Designing a minibinder against an IrrE N-terminal-like domain

Our target is an IrrE N-terminal-like domain-containing protein, and the sequence shown may be one domain of it. The family takes its name from IrrE, a regulator of the radiation response in Deinococcus. Structures and outcomes alike are computed here, not measured: each effect I report rests on how a structure prediction model rates the interface.

Target sequence: MYFYPDYNEVEYDFTPFDEYLEKIRCENRIIVKHDLFDESDPSVSIPSKRKILINDNYSTSIVSSFEYAHEIGHVLLFSDSQKLYGFSELVTSAEERAAHLWALNAFYQVASQNDYIPNYVYAMTALGLPNSFEAMIRKVWYQYSDPFAIN

The binder is a 91-residue helical minibinder, and this is the baseline we begin from.

Starting binder: MSEDLERALRFIDSILEELADDEEEYRNMRSLAKEVLEELQNLFPPDLNPEVVLEVVKKIVIYSAKEDVDPEEAKKKILEAIRAYIERRKQ

Structure prediction before any mutation:
Amino acid sequence: MYFYPDYNEVEYDFTPFDEYLEKIRCENRIIVKHDLFDESDPSVSIPSKRKILINDNYSTSIVSSFEYAHEIGHVLLFSDSQKLYGFSELVTSAEERAAHLWALNAFYQVASQNDYIPNYVYAMTALGLPNSFEAMIRKVWYQYSDPFAIN
Amino acid sequence: MSEDLERALRFIDSILEELADDEEEYRNMRSLAKEVLEELQNLFPPDLNPEVVLEVVKKIVIYSAKEDVDPEEAKKKILEAIRAYIERRKQ
Repeated sequence: MYFYPDYNEVEYDFTPFDEYLEKIRCENRIIVKHDLFDESDPSVSIPSKRKILINDNYSTSIVSSFEYAHEIGHVLLFSDSQKLYGFSELVTSAEERAAHLWALNAFYQVASQNDYIPNYVYAMTALGLPNSFEAMIRKVWYQYSDPFAIN
Repeated sequence: MSEDLERALRFIDSILEELADDEEEYRNMRSLAKEVLEELQNLFPPDLNPEVVLEVVKKIVIYSAKEDVDPEEAKKKILEAIRAYIERRKQ
């Protein structure tokens, strides 16, 4: 007897998103350093210095590309801020929410430019987003929705 | 036993290296961070999670920018602020 693997489990290709994020980094002169800290240590952004410190060992369900986009969002949106920002899976402030929305909009825009926008449920799964992100991702998806809601 | 302190210092060290404008500023901030973390380890073991560590860095940035403040006075104020932060987390 021969067993077939489950071909319904298709990994999302983040290459276009990663390439977009690298372009944004270069254009905005953001310096990124990678390191391996403890799995509980979040990635950090320092907007006033235009710097991001990525912990490649950070334990989270959220894909690293989205975490990176979120930190870029902090640098771009709050460049005048003297604050440090640690990545959080929670929406604990307006600034954290804004960075999550920036990352979601960037993902949507890249998907649109590549002629395939996944539905928001699949996108949540592909990005590893907890259910608490549903309102934010729906806001982004509806914001760019085609006006032909009538078939 | 001091593994939590070493982990926290390694994380802080990397952040301070990116924050500091020159080697002297880095060494001053790092020295202050080490003193603060050592005192916190004695007062609140084992509460050196990443959120507390980040709060320590934030306070160091605030108080190290004040040239008129004596380093021992800055350390005292940072410790007082962090103690309050930790107590609020416990509810």

The target site has a greasy centre and a charged rim. Strand residues I31, V44, I46, I52 and L53 supply nonpolar surface, as do F37, P42 and L84 in the loops. Around them sit the bases K33, K49, K51 and K83 and the acids D35, D38 and D41. The binder covers this mainly with helix 1. There, F11 packs against target F37, D41, P42 and V44, R7 and R10 face the acids, and E18 pairs with K33 and K51. Just past the helix, D21 pairs with K49. Helix 3 adds P50, beside S40, D41 and P42, and V57 and K58, beside L84.

The first variant carries one mutation, S14G, in the middle of helix 1. The modelled interface improves, and G14 enters the baseline. S14 packs on target F37; G14 only grazes F37 and L53. Nearby, binder I15 now reaches V44 and E17 forms a salt bridge with K33. My inference is that a small polar side chain adds little beside an aromatic ring, so losing it costs little.

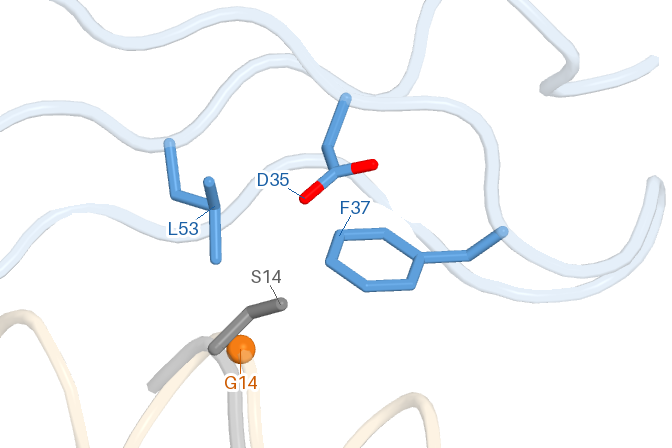
Close-up of S14G, with the old side chain in gray, the new one in orange and target residues D35, F37 and L53 in blue. In every panel, a dashed line is a polar contact in that particular model; only those that persist from model to model count as bonds in the text.

The next variant combines R7E, F11M and V57T on the helices with D21Y in the loop after helix 1. The modelled interface deteriorates badly, and the baseline stays. Before the change, R7 packs on D38, F11 covers F37, D41, P42 and V44, D21 pairs with K49, and V57 sits on L84. Afterwards the model finds no docking it trusts, so there are no new contacts to read. One likely contributor is R7E, which sets an acid near the target's own acids, D38 and D41.

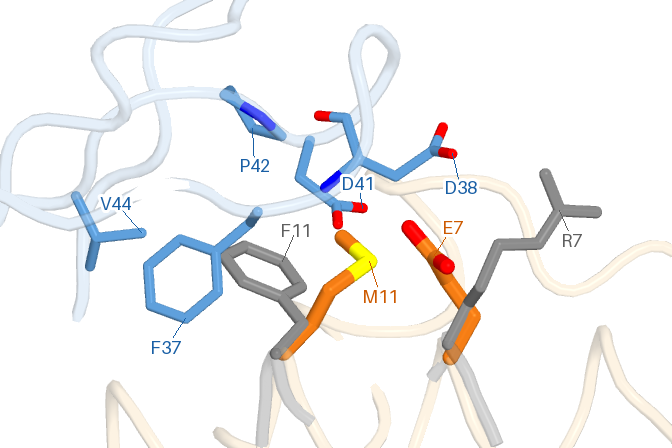
Close-up of R7E and F11M, laid onto the earlier design's pose, with target residues F37, D38, D41, P42 and V44.

Now F11M returns, alongside E17W on helix 1 and V61P on helix 3. This is another large predicted loss, and the baseline is unchanged. F11 has its four-residue patch to lose and E17 its salt bridge with K33, while V61 makes only a light touch on Q82. Again no reliable docked arrangement emerges. Proline fits poorly inside a helix, so V61P may do harm through the fold, but the three mutations can't be separated.

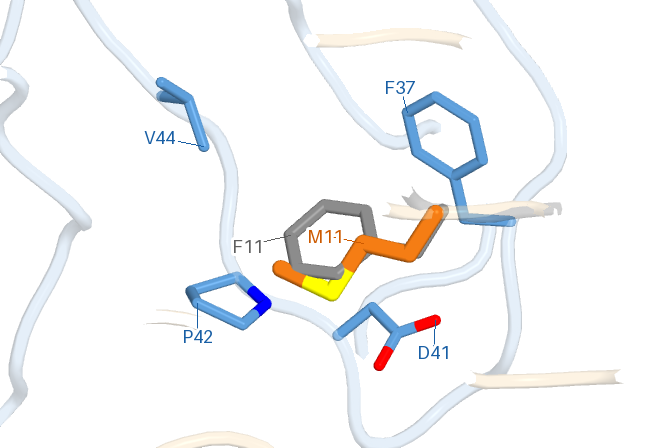
Close-up of F11M, with target residues F37, D41, P42 and V44.

The next variant is L19A alone, near the end of helix 1. The modelled interface holds level, and the baseline keeps L19. Leucine packs on target I46; alanine just brushes I46 and K49. Two contacts elsewhere also go: the hydrogen bond from the R10 side chain to the backbone of L36, and the packing of P50 on P42. Alanine is still nonpolar, which may be enough at this spot.

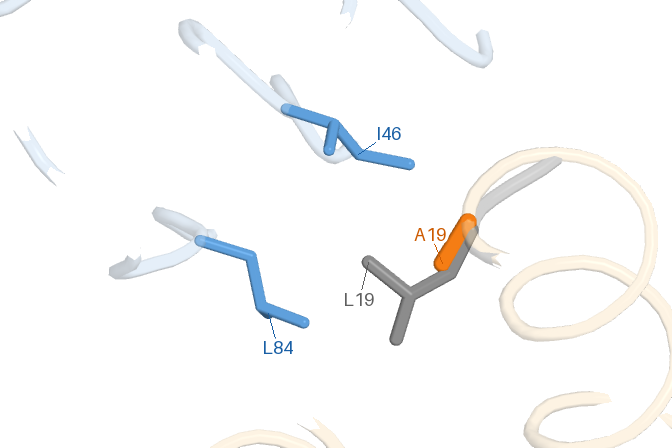
Close-up of L19A, with target residues I46 and L84.

Four mutations on helix 1 come next: R7Y, R10W, I15D and L19D. The predicted loss is large, and nothing is carried forward. In the baseline, R7 packs on D38, while R10 pairs with D35, bonds to the backbone of L36 and lies on F37. I15 rests on V44, and L19 on I46. None of these can be traced in the variant, because the model no longer places the binder with confidence. The two aspartates plausibly hurt, since they bring charge to nonpolar V44 and I46.

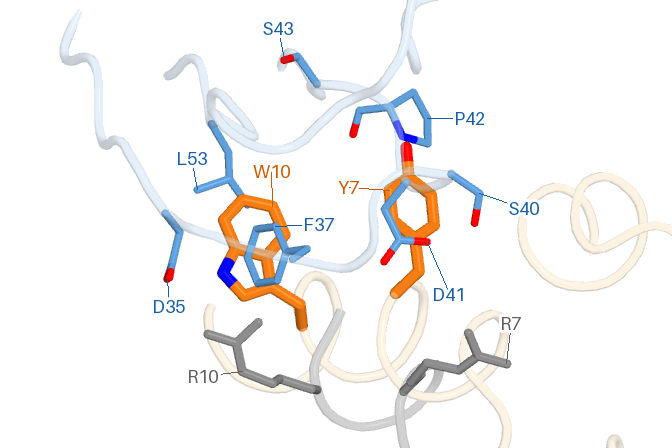
Close-up of R7Y and R10W, laid onto the earlier design's pose, with target residues D35, F37, S40, D41, P42, S43 and L53.

The following variant has I15F and L19I on helix 1 and D21A in the loop. The modelled interface falls far below the baseline, which remains in place. I15 and L19 begin on V44 and I46, and D21 begins in a salt bridge with K49. Once more the docked position is too uncertain to interpret. D21A removes the negative partner of K49, a possible factor, though the larger side chain at 15 could matter as well.

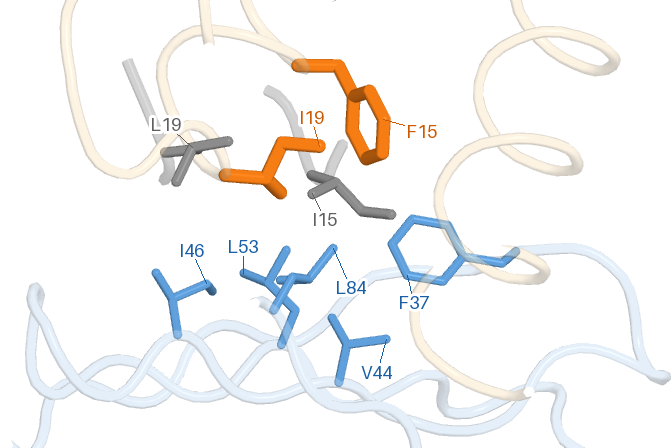
Close-up of I15F and L19I, with target residues F37, V44, I46, L53 and L84.

Next come E18M on helix 1 and E55Q and K58E on helix 3. Together they bring a predicted gain, and all three join the baseline. E18 has salt bridges with K33 and K51; M18 gives those up and packs on K33, K51, I52 and L53. The hydrogen bond from its backbone to K51 survives. Residue 55 has no steady contact either way. K58 packs on L84, whereas E58 packs on K83 and its side chain bonds to the backbone of L84. L54 also gains V44, though R10 loses its bond to L36, I15 loses V44 and P50 loses S40. A long nonpolar side chain plausibly suits I52 and L53, but the gain belongs to the set.

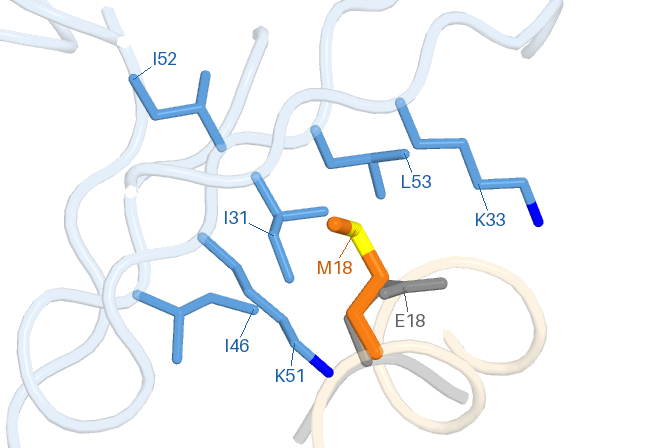
Close-up of E18M, with target residues I31, K33, I46, K51, I52 and L53.

On this new baseline we try R10H, F11W and G14R on helix 1 with E58L on helix 3. The modelled interface deteriorates sharply, so the baseline holds. Yet many contacts look healthy. H10 packs on F37, which R10 only skims, and W11 covers the same four residues as F11. R14 packs on D35, F37 and L53 and pairs with D35, and L58 packs on L84. On the other side, E58 gives up K83 and its bond to L84, E17 loses its salt bridge with K33, and P50 and L54 lose P42 and V44. These losses don't clearly account for so large a drop.

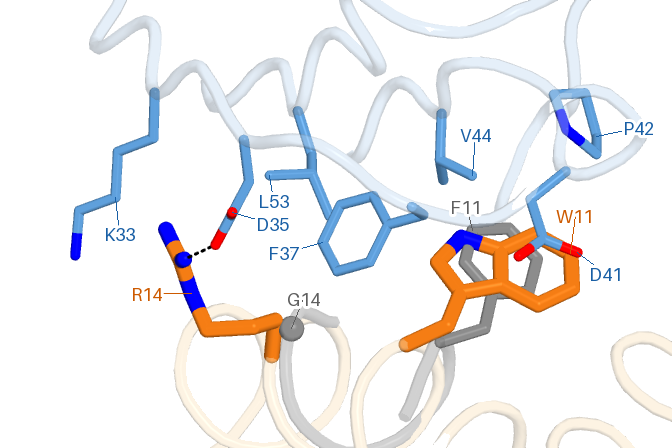
Close-up of F11W and G14R, with target residues K33, D35, F37, D41, P42, V44 and L53.

Another helix 1 set follows: F11Y, G14F and E17D. It makes next to no difference to the prediction, and the baseline stays. Y11 packs on the same four residues as F11 and adds a side-chain hydrogen bond to the backbone of P42. F14 packs on D35 and F37, where glycine barely reaches. D17 keeps the salt bridge with K33. I15 regains V44, while M18 loses I52. Tyrosine keeps the aromatic ring and aspartate keeps the charge, which may be why so little shifts.

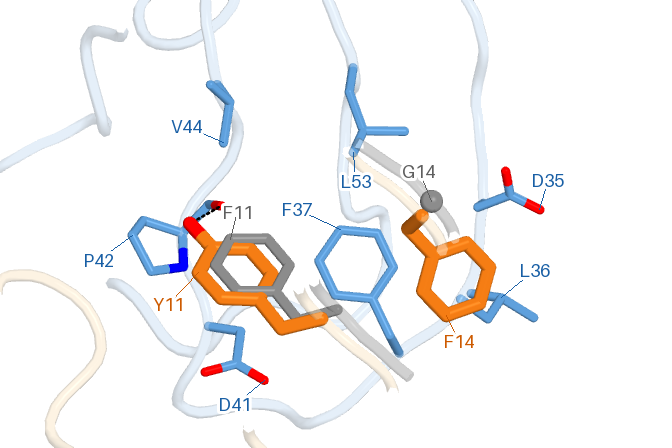
Close-up of F11Y and G14F, with target residues D35, L36, F37, D41, P42, V44 and L53.

R10H now comes by itself. The modelled interface is essentially unchanged, and R10 remains in the baseline. Arginine here only skims F37; histidine packs on it and makes a side-chain hydrogen bond to the backbone of L36. The contacts improve on paper without a matching predicted gain, and nothing in them says why.

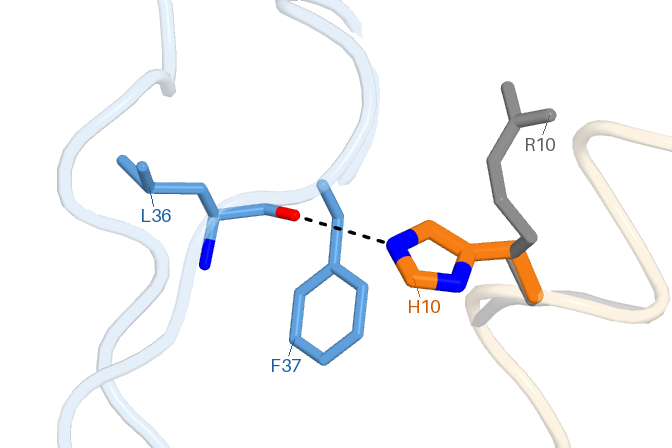
Close-up of R10H, with target residues L36 and F37.

The next variant joins R10K and L19A on helix 1 with K66R in a loop. The prediction barely moves, and none of the three is kept. Like histidine, K10 packs on F37 and bonds to the backbone of L36. A19 reduces leucine's packing on I46 and K49 to a light touch. Residue 66 has no steady contact before or after. Elsewhere I15 gains V44 and I62 gains Q82, while M18 loses I52. K66R also preserves the charge, so little change is expected from it.

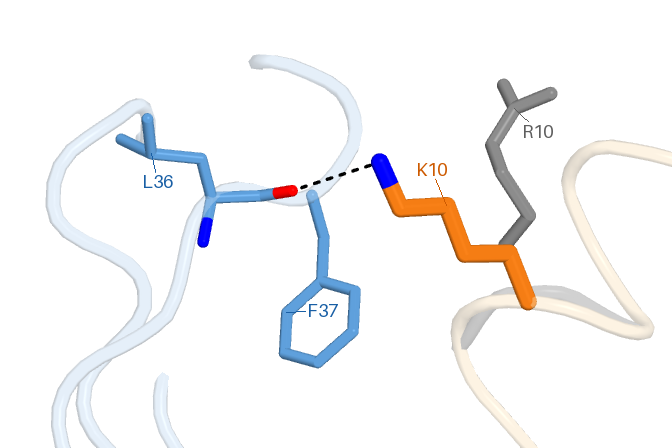
Close-up of R10K, with target residues L36 and F37.

L19A then gets its own test on the current baseline. The result is again a predicted tie, and L19 stays. The packing on I46 and K49 shrinks to a light touch, and M18 loses I52. In return, I15 reaches V44, P50 reaches S40 and I62 reaches Q82. Those small gains may offset the lost leucine contact.

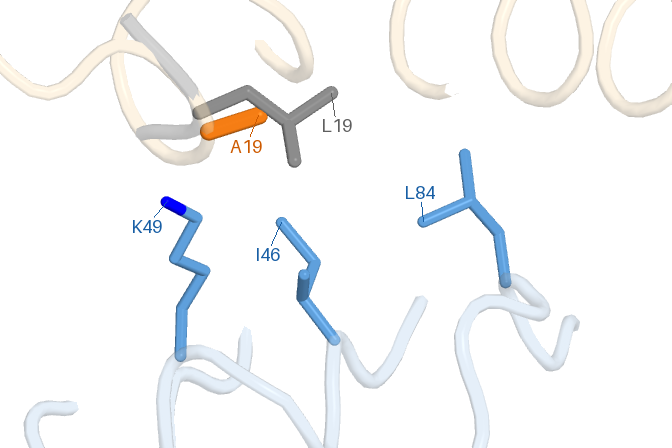
Close-up of L19A, with target residues I46, K49 and L84.

D68E changes a loop residue on the binder. The modelled interface stays where it was, as does the baseline. Neither D68 nor E68 has a steady contact with the target, and both are acids, so there is little here to alter the prediction.

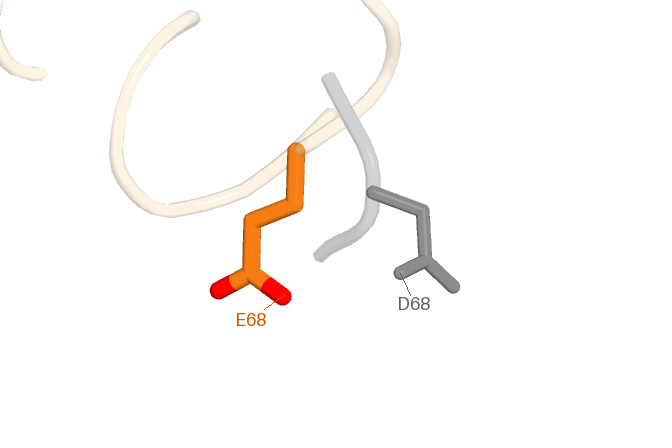
Close-up of D68E, with the old binder laid onto the new pose and no target residue near enough to be drawn.

Four mutations follow: R10K and I12V on helix 1, L54I and V57A on helix 3. The modelled interface improves, and the whole set moves into the baseline. K10 packs on F37 and bonds to the backbone of L36, where R10 merely skims F37. I54 keeps V44 and adds L84, while A57 eases off L84. Residue 12 has no steady target contact. R7 gains D41, I15 gains V44, and M18 trades I52 for I46. Isoleucine at 54 may suit nonpolar L84, but no single mutation can claim the gain.

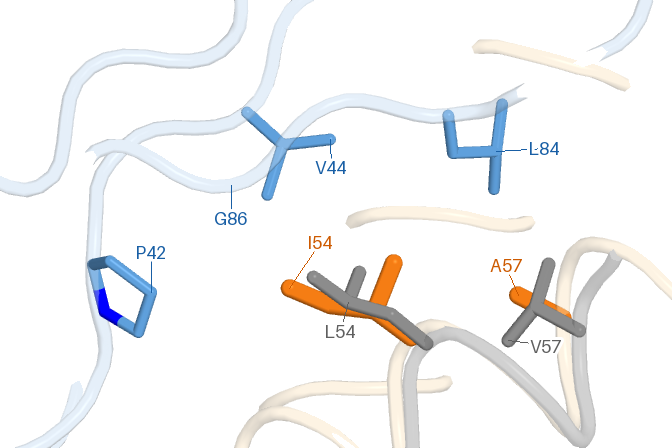
Close-up of L54I and V57A, with target residues P42, V44, L84 and G86.

Now M18E on helix 1 goes in with P50A and A57G on helix 3. A large predicted loss results, and the baseline stands. M18 packs on K33, I46, K51 and L53. E18 packs on K33 alone and regains salt bridges with K33 and K51, with the backbone bond to K51 intact. A50 keeps P42 but loses S40 and D41, and G57 touches L84 as lightly as A57. R7 also loses D41, and I54 loses V44. The salt bridges may not repay the lost contact with I46 and L53, though the other two mutations may contribute.

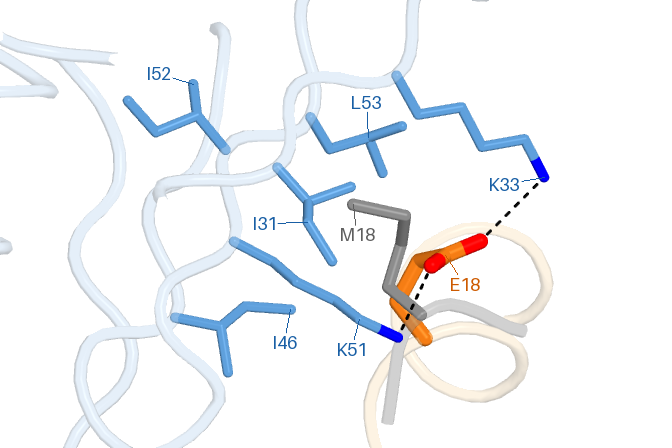
Close-up of M18E, with target residues I31, K33, I46, K51, I52 and L53.

The next variant takes F11L on helix 1 with I54V and E58D on helix 3. The modelled interface deteriorates, and the baseline keeps F11, I54 and E58. L11 still packs on F37 and D41 but lets go of P42 and V44. V54 only grazes V44 and L84, which I54 packs against. D58 keeps its bond to the backbone of L84 but loses K83, and M18 loses I46. All three side chains are smaller, which plausibly leaves the surface less well covered.

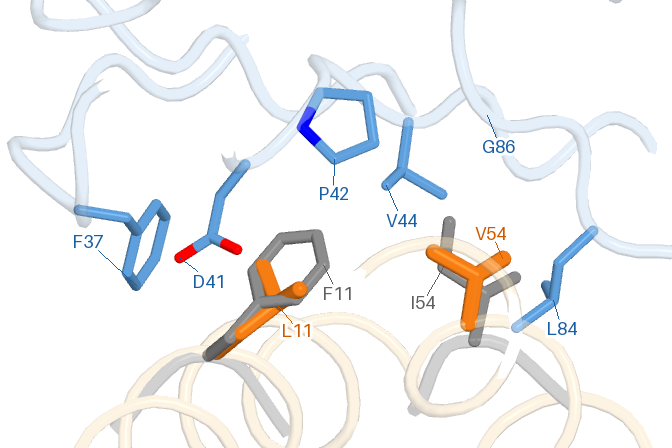
Close-up of F11L and I54V, with target residues F37, D41, P42, V44, L84 and G86.

That leaves the variant with K10, V12, I54 and A57 as the best overall. It also carries G14, M18, Q55 and E58 from earlier steps, and its modelled interface is far better than the starting design's.

Final binder: MSEDLERALKFVDGILEMLADDEEEYRNMRSLAKEVLEELQNLFPPDLNPEVVIQVAEKIVIYSAKEDVDPEEAKKKILEAIRAYIERRKQ

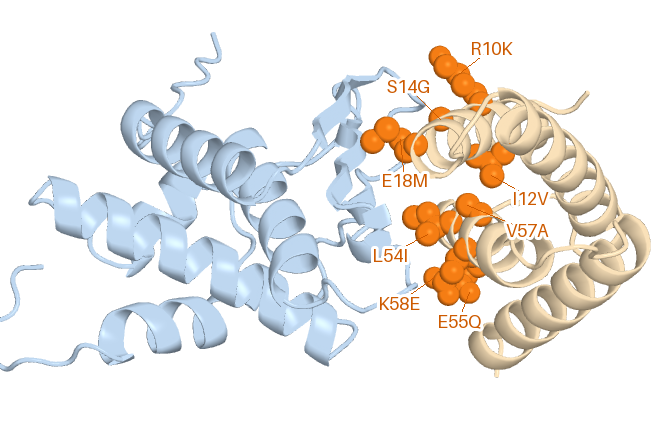
The whole final complex, with the target in pale blue, the binder in pale orange and the side chains that differ from the start as orange spheres.

So what does this target want from a binder? The predictions favor an aromatic residue at 11, over F37, D41, P42 and V44. Phenylalanine serves, and tyrosine is tolerated; methionine, leucine and tryptophan appear only in sets that lose. Position 18 favors a long nonpolar side chain over I46 and L53, with glutamate the weaker choice in the sets tried. Position 14 does well with glycine, and its one arginine comes in a losing set. Position 10 accepts arginine, lysine or histidine near F37 and L36. At 19, leucine can shrink to alanine at little predicted cost.

Charge matters at the rim. It seems prudent to keep R7 facing D38 and D41, an acid at 17 for K33, and D21 for K49, since every set that removes one of them loses. On helix 3, the safest reading is to keep P50, a leucine or isoleucine at 54 for V44, and E58 beside K83 and L84. What to avoid, with less certainty because these mutations came in groups, is an acid at 7, 15 or 19, and proline at 61.